The binder covered a helical surface of proteasome subunit beta type-6, where tyrosines, leucines and a methionine formed a largely hydrophobic patch with a glutamate at one edge. All structures and outcomes described here were computed, and none was measured.

Target sequence: MEAPEWLDNAVDLGTSIMAVEYDGGVIMGADSRTTTGAYIANRVTNKITPIHERIYCCRSGSAADTQAISDYVRYYLEMHTSELCDEPDVKTAASLFQLLCYSNKNNLMAGIIVAGWDKHQGGSVYNISLGGSMVKQPFAIGGSGSTYIYGYCDSKFKPKMTKDECIEFVQNSLALAMFRDGSSGGVIRLCIIDKNGVERKMIPGNNLPRFWEG

Starting minibinder sequence: GEEERERLIERLVELARQSMELMLRGDPDSEEYRRPRRELREVMAQLNKDEKRRFFRLLLERR

The two are predicted to dock like this:
Amino acid sequence: MEAPEWLDNAVDLGTSIMAVEYDGGVIMGADSRTTTGAYIANRVTNKITPIHERIYCCRSGSAADTQAISDYVRYYLEMHTSELCDEPDVKTAASLFQLLCYSNKNNLMAGIIVAGWDKHQGGSVYNISLGGSMVKQPFAIGGSGSTYIYGYCDSKFKPKMTKDECIEFVQNSLALAMFRDGSSGGVIRLCIIDKNGVERKMIPGNNLPRFWEG
Amino acid sequence: GEEERERLIERLVELARQSMELMLRGDPDSEEYRRPRRELREVMAQLNKDEKRRFFRLLLERR
Repeated sequence: MEAPEWLDNAVDLGTSIMAVEYDGGVIMGADSRTTTGAYIANRVTNKITPIHERIYCCRSGSAADTQAISDYVRYYLEMHTSELCDEPDVKTAASLFQLLCYSNKNNLMAGIIVAGWDKHQGGSVYNISLGGSMVKQPFAIGGSGSTYIYGYCDSKFKPKMTKDECIEFVQNSLALAMFRDGSSGGVIRLCIIDKNGVERKMIPGNNLPRFWEG
Repeated sequence: GEEERERLIERLVELARQSMELMLRGDPDSEEYRRPRRELREVMAQLNKDEKRRFFRLLLERR
């Protein structure tokens, strides 16, 4: 049995999420812990949500609010694709999230990172902050754990990283966030998105890089 | 005419935004929230492809 429905309204108080452009696509990453107050509700939550075939989002804040927004965006992108016979751009998805966040800013929304691959921009990352501003960025970080990794990410990020370099960057960044943020934890989930499709990875806690300890 | 077609597109944008607000505030499976989505599909079916493109553009750009 999955977590009870009533727990969904109290989860996502802590999270570490990010998305990063690399040469050829994007990588999204997230921790997997959800909590209700101090109680860990789920250690293996998937915080990277499919919005369209090659467009995904990472969310922080209320799980119920962000789930409803994601469902609505997915609905409209499916309609867009079927009615126009054309795949939507990542910017289109991000603009829908922005519209929804702005329309509901007084109803508590944290942050949403939208990323994916489309034929016009290749890989792209959009950060939608509380209050509904939308900014295209080469990488974005969010959630409670992000406060611990701004300096690390700024110093280590390079434009046009290879896929393997970007995987390492995301793994190290999230491992650091999870080590320092008590509200983040579990496993690292990665979603690698490029012109060829989507590859998903899970890195258990016992397999995280250990160089942080030494 | 052209004015009637434009009115249909404007109604579709209104239905989409109304559906958005209702869906975000309640149970998406209830009839209250499903009716605007059903009406939206019915209006969409009346539009040609250029009008559908205009709808999707206006939904994201109109203030």

The binder's first helix set M20 and M23 against target Y72, and L24 against target A68 and I69. Its second helix met target Y75, M79 and E83. From the third, F56 lay against target M79, H80 and L84, while K52 formed a salt bridge with target E83. Each round was compared with the reference, the best design up to that point.

With L24→V and F55→Q in round 1, the reference was predicted to remain by far the better binder. Binder L24 had rested on target A68 and I69, and F55 had grazed target Y76 and M79. The variant could not be placed reliably, so lost hydrophobic contact was only a possible cause.

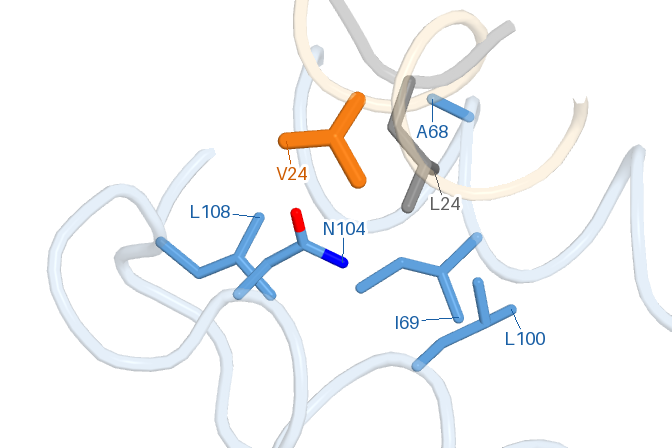
L24→V is shown near target A68 and I69, with the old side chain gray, the new one orange and target residues blue. The close-ups each come from a single predicted structure, whose polar contacts are dashed; the text follows the consensus of the predictions, so the two can differ.

Round 2 tried M20→F and F55→L, and the prediction, in a word, was worse. Binder M20 had fitted against target Y72 and L100, where a rigid ring may have been harder to accommodate. No dependable binding arrangement emerged, and neither replacement could be blamed alone.

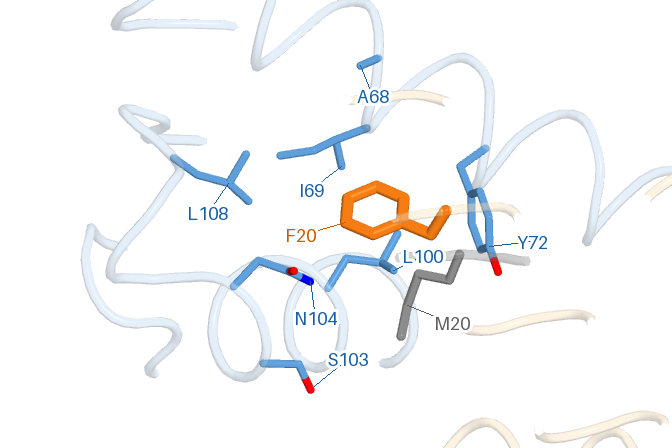
M20→F is shown near target Y72 and L100.

Bearing M20→R in round 3, the binder was predicted to bind far more strongly. Arginine kept the contacts with target Y72 and L100, plausibly because its flexible stem could pack like methionine while its charged tip reached water. Binder F56 gained a backbone hydrogen bond to target Y76, although hydrogen bonds from binder A16 and K49 disappeared. This design became the reference.

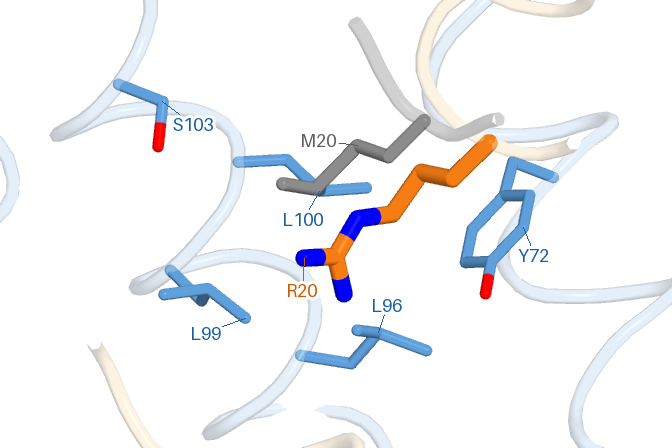
M20→R is shown near target Y72, L99 and L100.

When round 4 introduced R20→Y and R62→Y, the reference was expected to bind much better than the variant. Binder Y20 retained the packing and hydrogen-bonded to the backbone of target L100, but binder L24 lost target A68 and I69. In the binder's terminal loop, R62 had lain against target L99 and Y102, whereas Y62 only brushed L99. These losses may have outweighed the new bond.

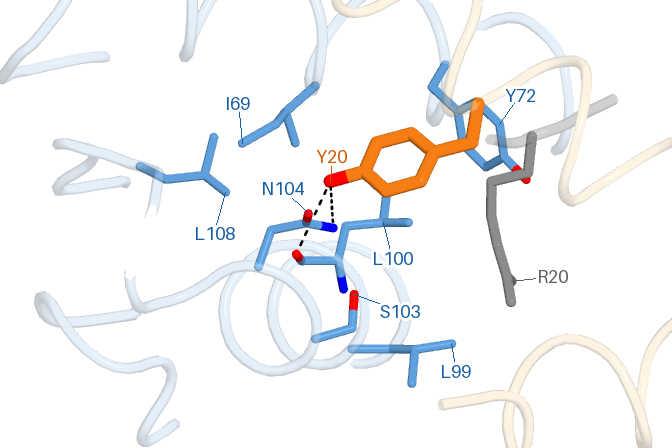
R20→Y is shown beside target Y72 and L100.

For R17→Y and R62→P in round 5, the computed verdict was better, and both were carried forward. Binder position 17 made no lasting target contact before or after, and P62 kept target L99 while giving up Y102. Binder R20 gained a hydrogen bond to target Y72, and binder L60 reached target T92. Proline may have steadied the loop, although its effect was not isolated.

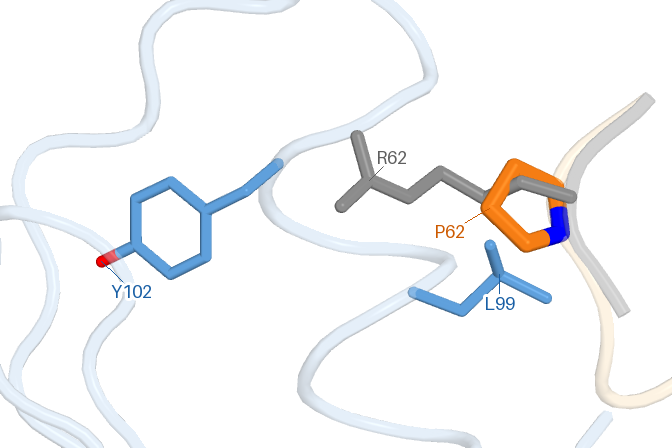
R62→P is shown with target L99 and Y102.

Carrying M44→N and L59→E in round 6, the binder was predicted to bind far less strongly. Binder M44 had covered target M79 and E83, and L59 had leaned on target Y76. The variant's placement was uncertain, but polar groups probably suited these partly hydrophobic surroundings poorly.

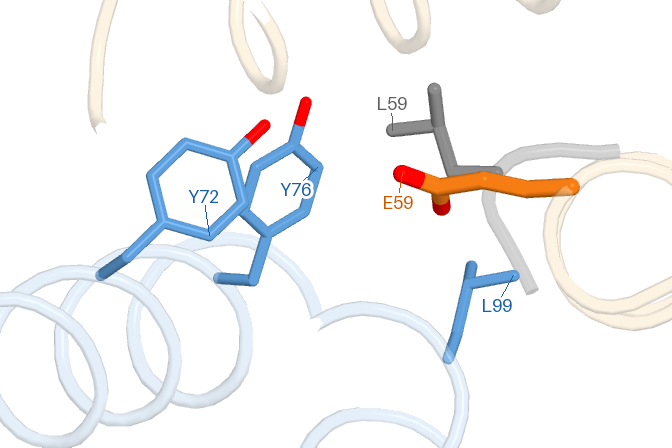
L59→E is shown near target Y72, Y76 and L99.

After L24→F and E61→D in round 7, the reference remained the better predicted binder. The larger F24 added target D65, N104 and L108 to leucine's contacts, while binder position 61 lost its faint touch on target L99. Binder R20 lost its hydrogen bond and binder M23 left target Y75, suggesting that broader contact came at a cost to the existing fit.

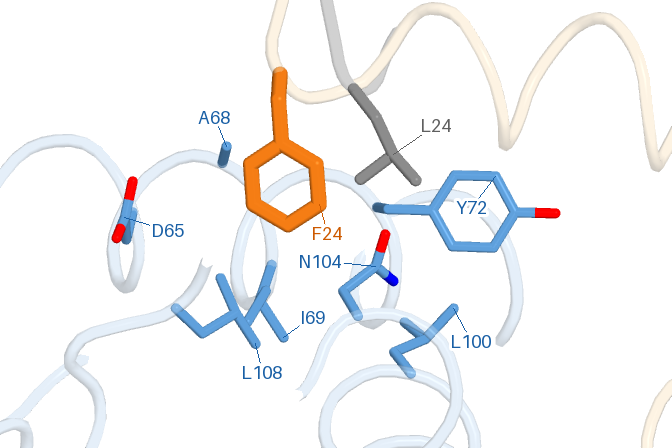
L24→F is shown among target D65, A68, I69, N104 and L108.

Round 8 made R53→N, whose predicted effect was best summed up as neutral. Both side chains rested on target L84 from the third helix, so that contact apparently needed neither arginine's length nor its charge. The reference kept R53.

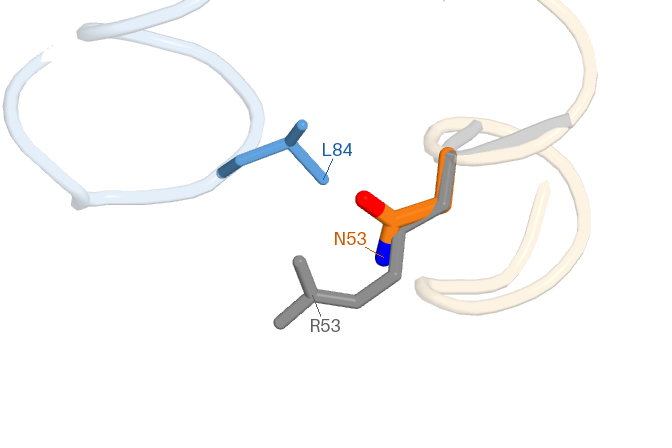
R53→N is shown beside target L84.

With M23→F and L59→K in round 9, the binder was modelled as binding much more weakly. F23 met target D71, Y72 and Y75 just as methionine had, but K59 only skimmed target Y76, which binder L60 also lost. Poorer coverage of that ring was a plausible cause, consistent with round 6, though neither round changed position 59 alone.

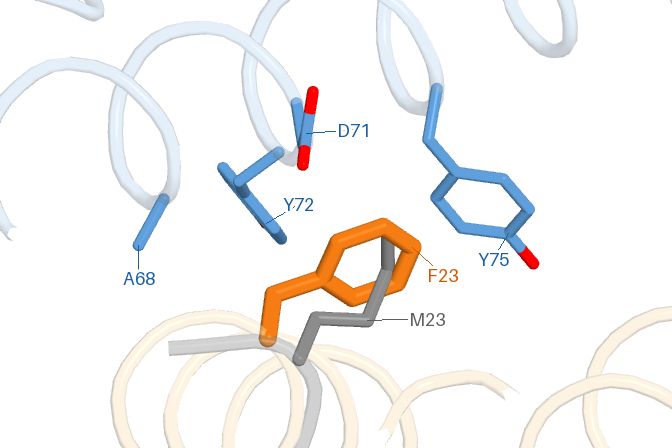
M23→F is shown with target D71, Y72 and Y75.

Once L24→K and R53→T were made in round 10, the reference was predicted to be far superior. The old residues had touched target A68 and I69, and target L84, respectively; the variant had no trustworthy placement. Since binder position 53 had tolerated asparagine, suspicion fell on the charge introduced at hydrophobic position 24.

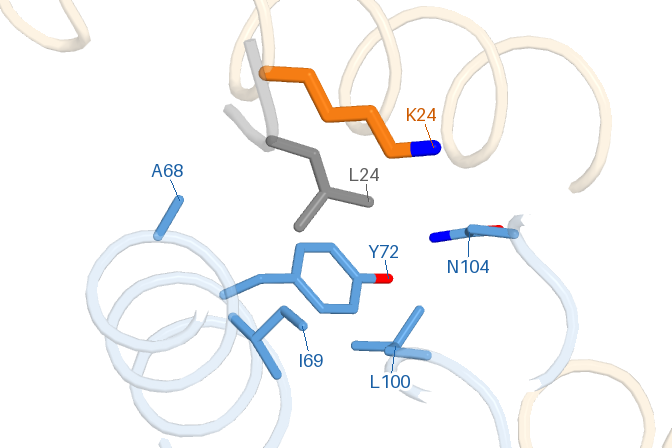
L24→K is shown near target A68 and I69, with the variant laid onto the earlier design's pose.

For S19→R and P62→N in round 11, the prediction was much worse. Binder S19 had scarcely reached target Y75, whereas R19 lay against it and formed a hydrogen bond. However, N62 let go of target L99, and the contacts gained in round 5 vanished, perhaps outweighing the local gain.

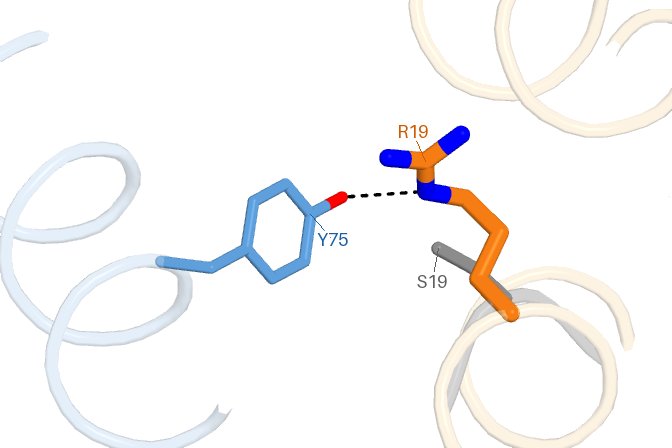
S19→R is shown beside target Y75.

Bearing F55→H alone in round 12, the binder was expected to bind far less strongly, and it could not be positioned with confidence. F55 had made only glancing contact with target M79, too little to explain the result. Its hydrophobic ring may instead have supported the binder's own fold.

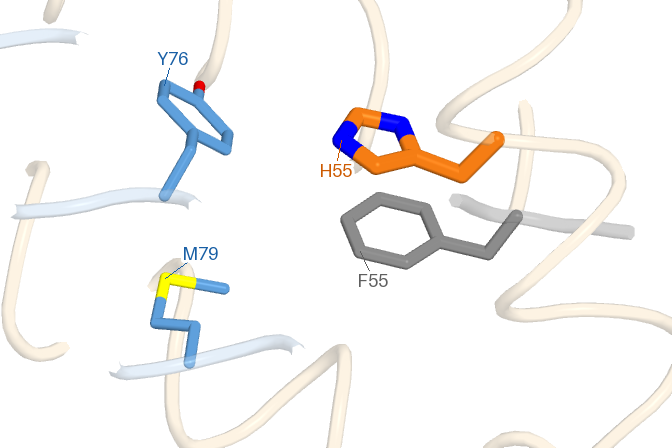
F55→H is shown near target Y76 and M79.

With R37→K and K52→P in round 13, the reference stayed far ahead in predicted binding. Binder R37 had rested on target Y75, and K52 had paired with target E83. No reliable complex emerged, but proline could not supply that salt bridge and may have disrupted the third helix. The share due to K37 was unknown.

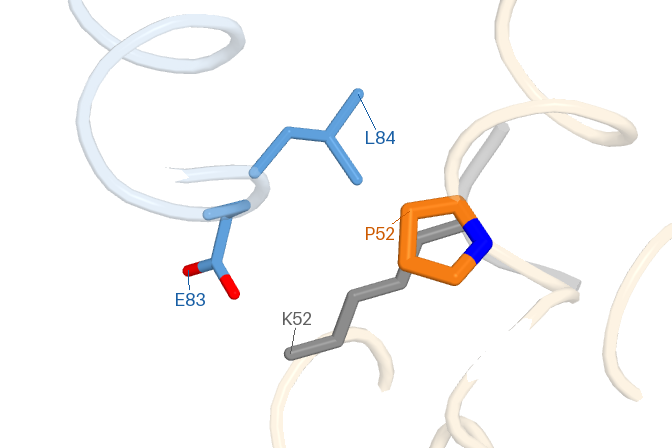
K52→P is shown near target E83 and L84, with the variant laid onto the earlier design's pose.

Round 14 tried K49→N, and the computed outcome, in a word, was neutral. Asparagine settled against target L84, which lysine had only grazed, but the closer contact brought no evident benefit. The reference kept K49.

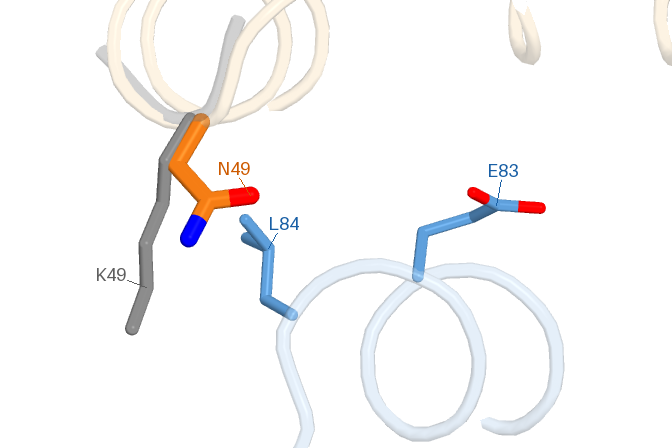
K49→N is shown with target E83 and L84.

Carrying A16→G and S19→V in round 15, the binder was predicted to bind more strongly, and it became the reference. In the first helix, V19 packed against target Y75, which serine had hardly touched, while G16 brushed target Y72 where alanine had made no stable contact. A small hydrophobic side chain on the tyrosine ring was a likely benefit, although the replacements were not tested separately.

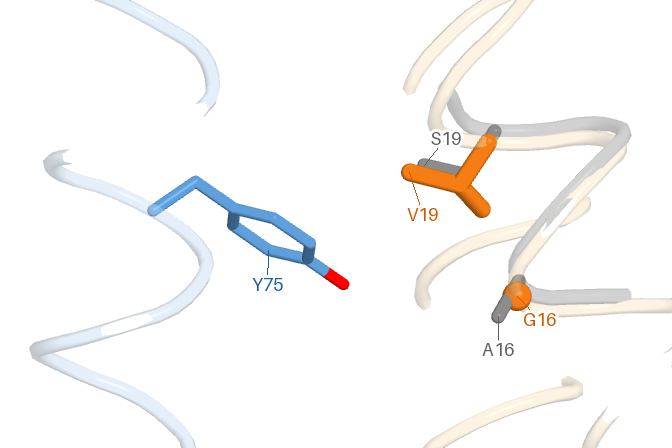
S19→V and A16→G are shown with target Y75.

When round 16 introduced M44→Y and F56→Y, the reference was predicted to remain much the better binder. Binder M44 and F56 had shared target M79 and E83, with F56 also reaching Y76, H80 and L84. The variant found no convincing placement; added bulk and hydroxyl groups may have fitted this close-packed region poorly.

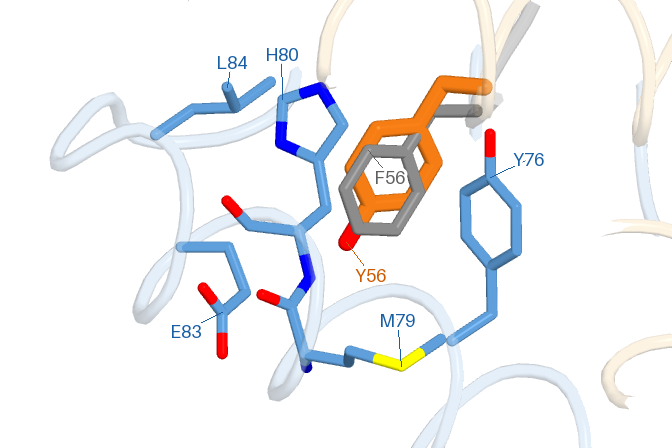
F56→Y is shown near target Y76, M79, H80 and L84, with the variant laid onto the earlier design's pose.

For R53→Y and F56→Q in round 17, the predicted verdict was far worse. Y53 preserved the contact with target L84, but Q56 exchanged phenylalanine's broad packing for hydrogen bonds to target Y76 and H80. Binder F55 and P62 also lost target M79 and L99, respectively. The polar bonds apparently could not replace the ring, though Y53 may have contributed.

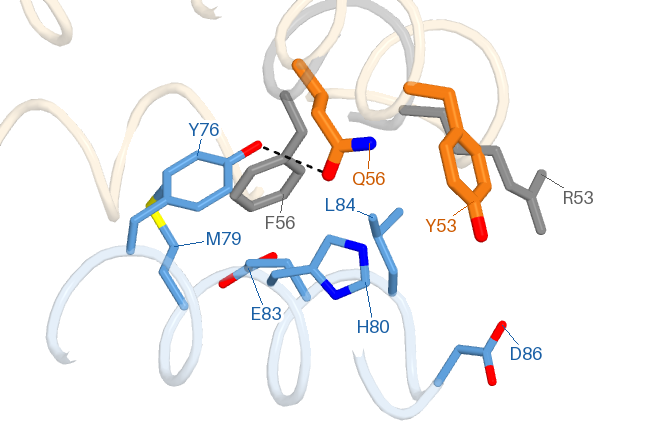
F56→Q and R53→Y are shown with target Y76, H80 and L84.

The best design was the one from round 15, which carried A16→G, R17→Y, S19→V, M20→R and R62→P and was predicted to bind far better than the start.

Final sequence: GEEERERLIERLVELGYQVRELMLRGDPDSEEYRRPRRELREVMAQLNKDEKRRFFRLLLEPR

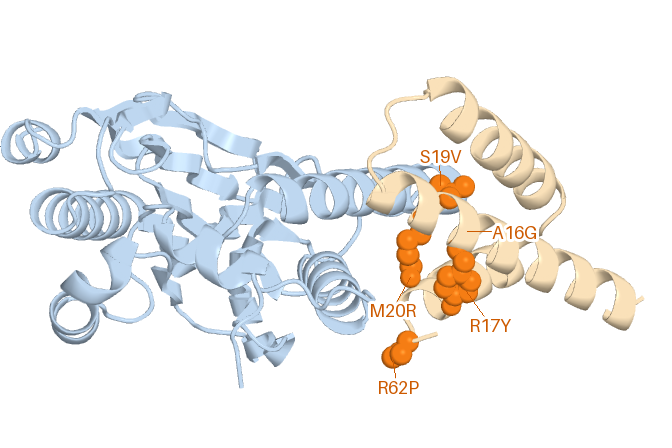
The final complex is shown with the target pale blue, the binder pale orange and side chains that differ from the start as orange spheres.

The predictions favored a binder that covered the target's tyrosines and neighboring hydrophobic residues with closely fitting side chains. The clearest preferences, each isolated by a single replacement, were arginine at binder position 20, against target Y72 and L100, and phenylalanine at 55, beside target M79. Paired replacements supported valine at 19 on target Y75, together with glycine at 16, and proline at 62 on target L99, together with tyrosine at 17.

Less directly, the predictions favored keeping binder L24 on target I69, M23 on target Y72 and Y75, L59 on target Y76, M44 and F56 around target M79, and K52 opposite target E83. Binder positions 49 and 53 each tolerated asparagine. The changes to avoid, mostly inferred from pairs, were polar or charged residues at the hydrophobic contacts, aromatic rings at binder positions 20, 23, 24 and 44, and proline within the third helix.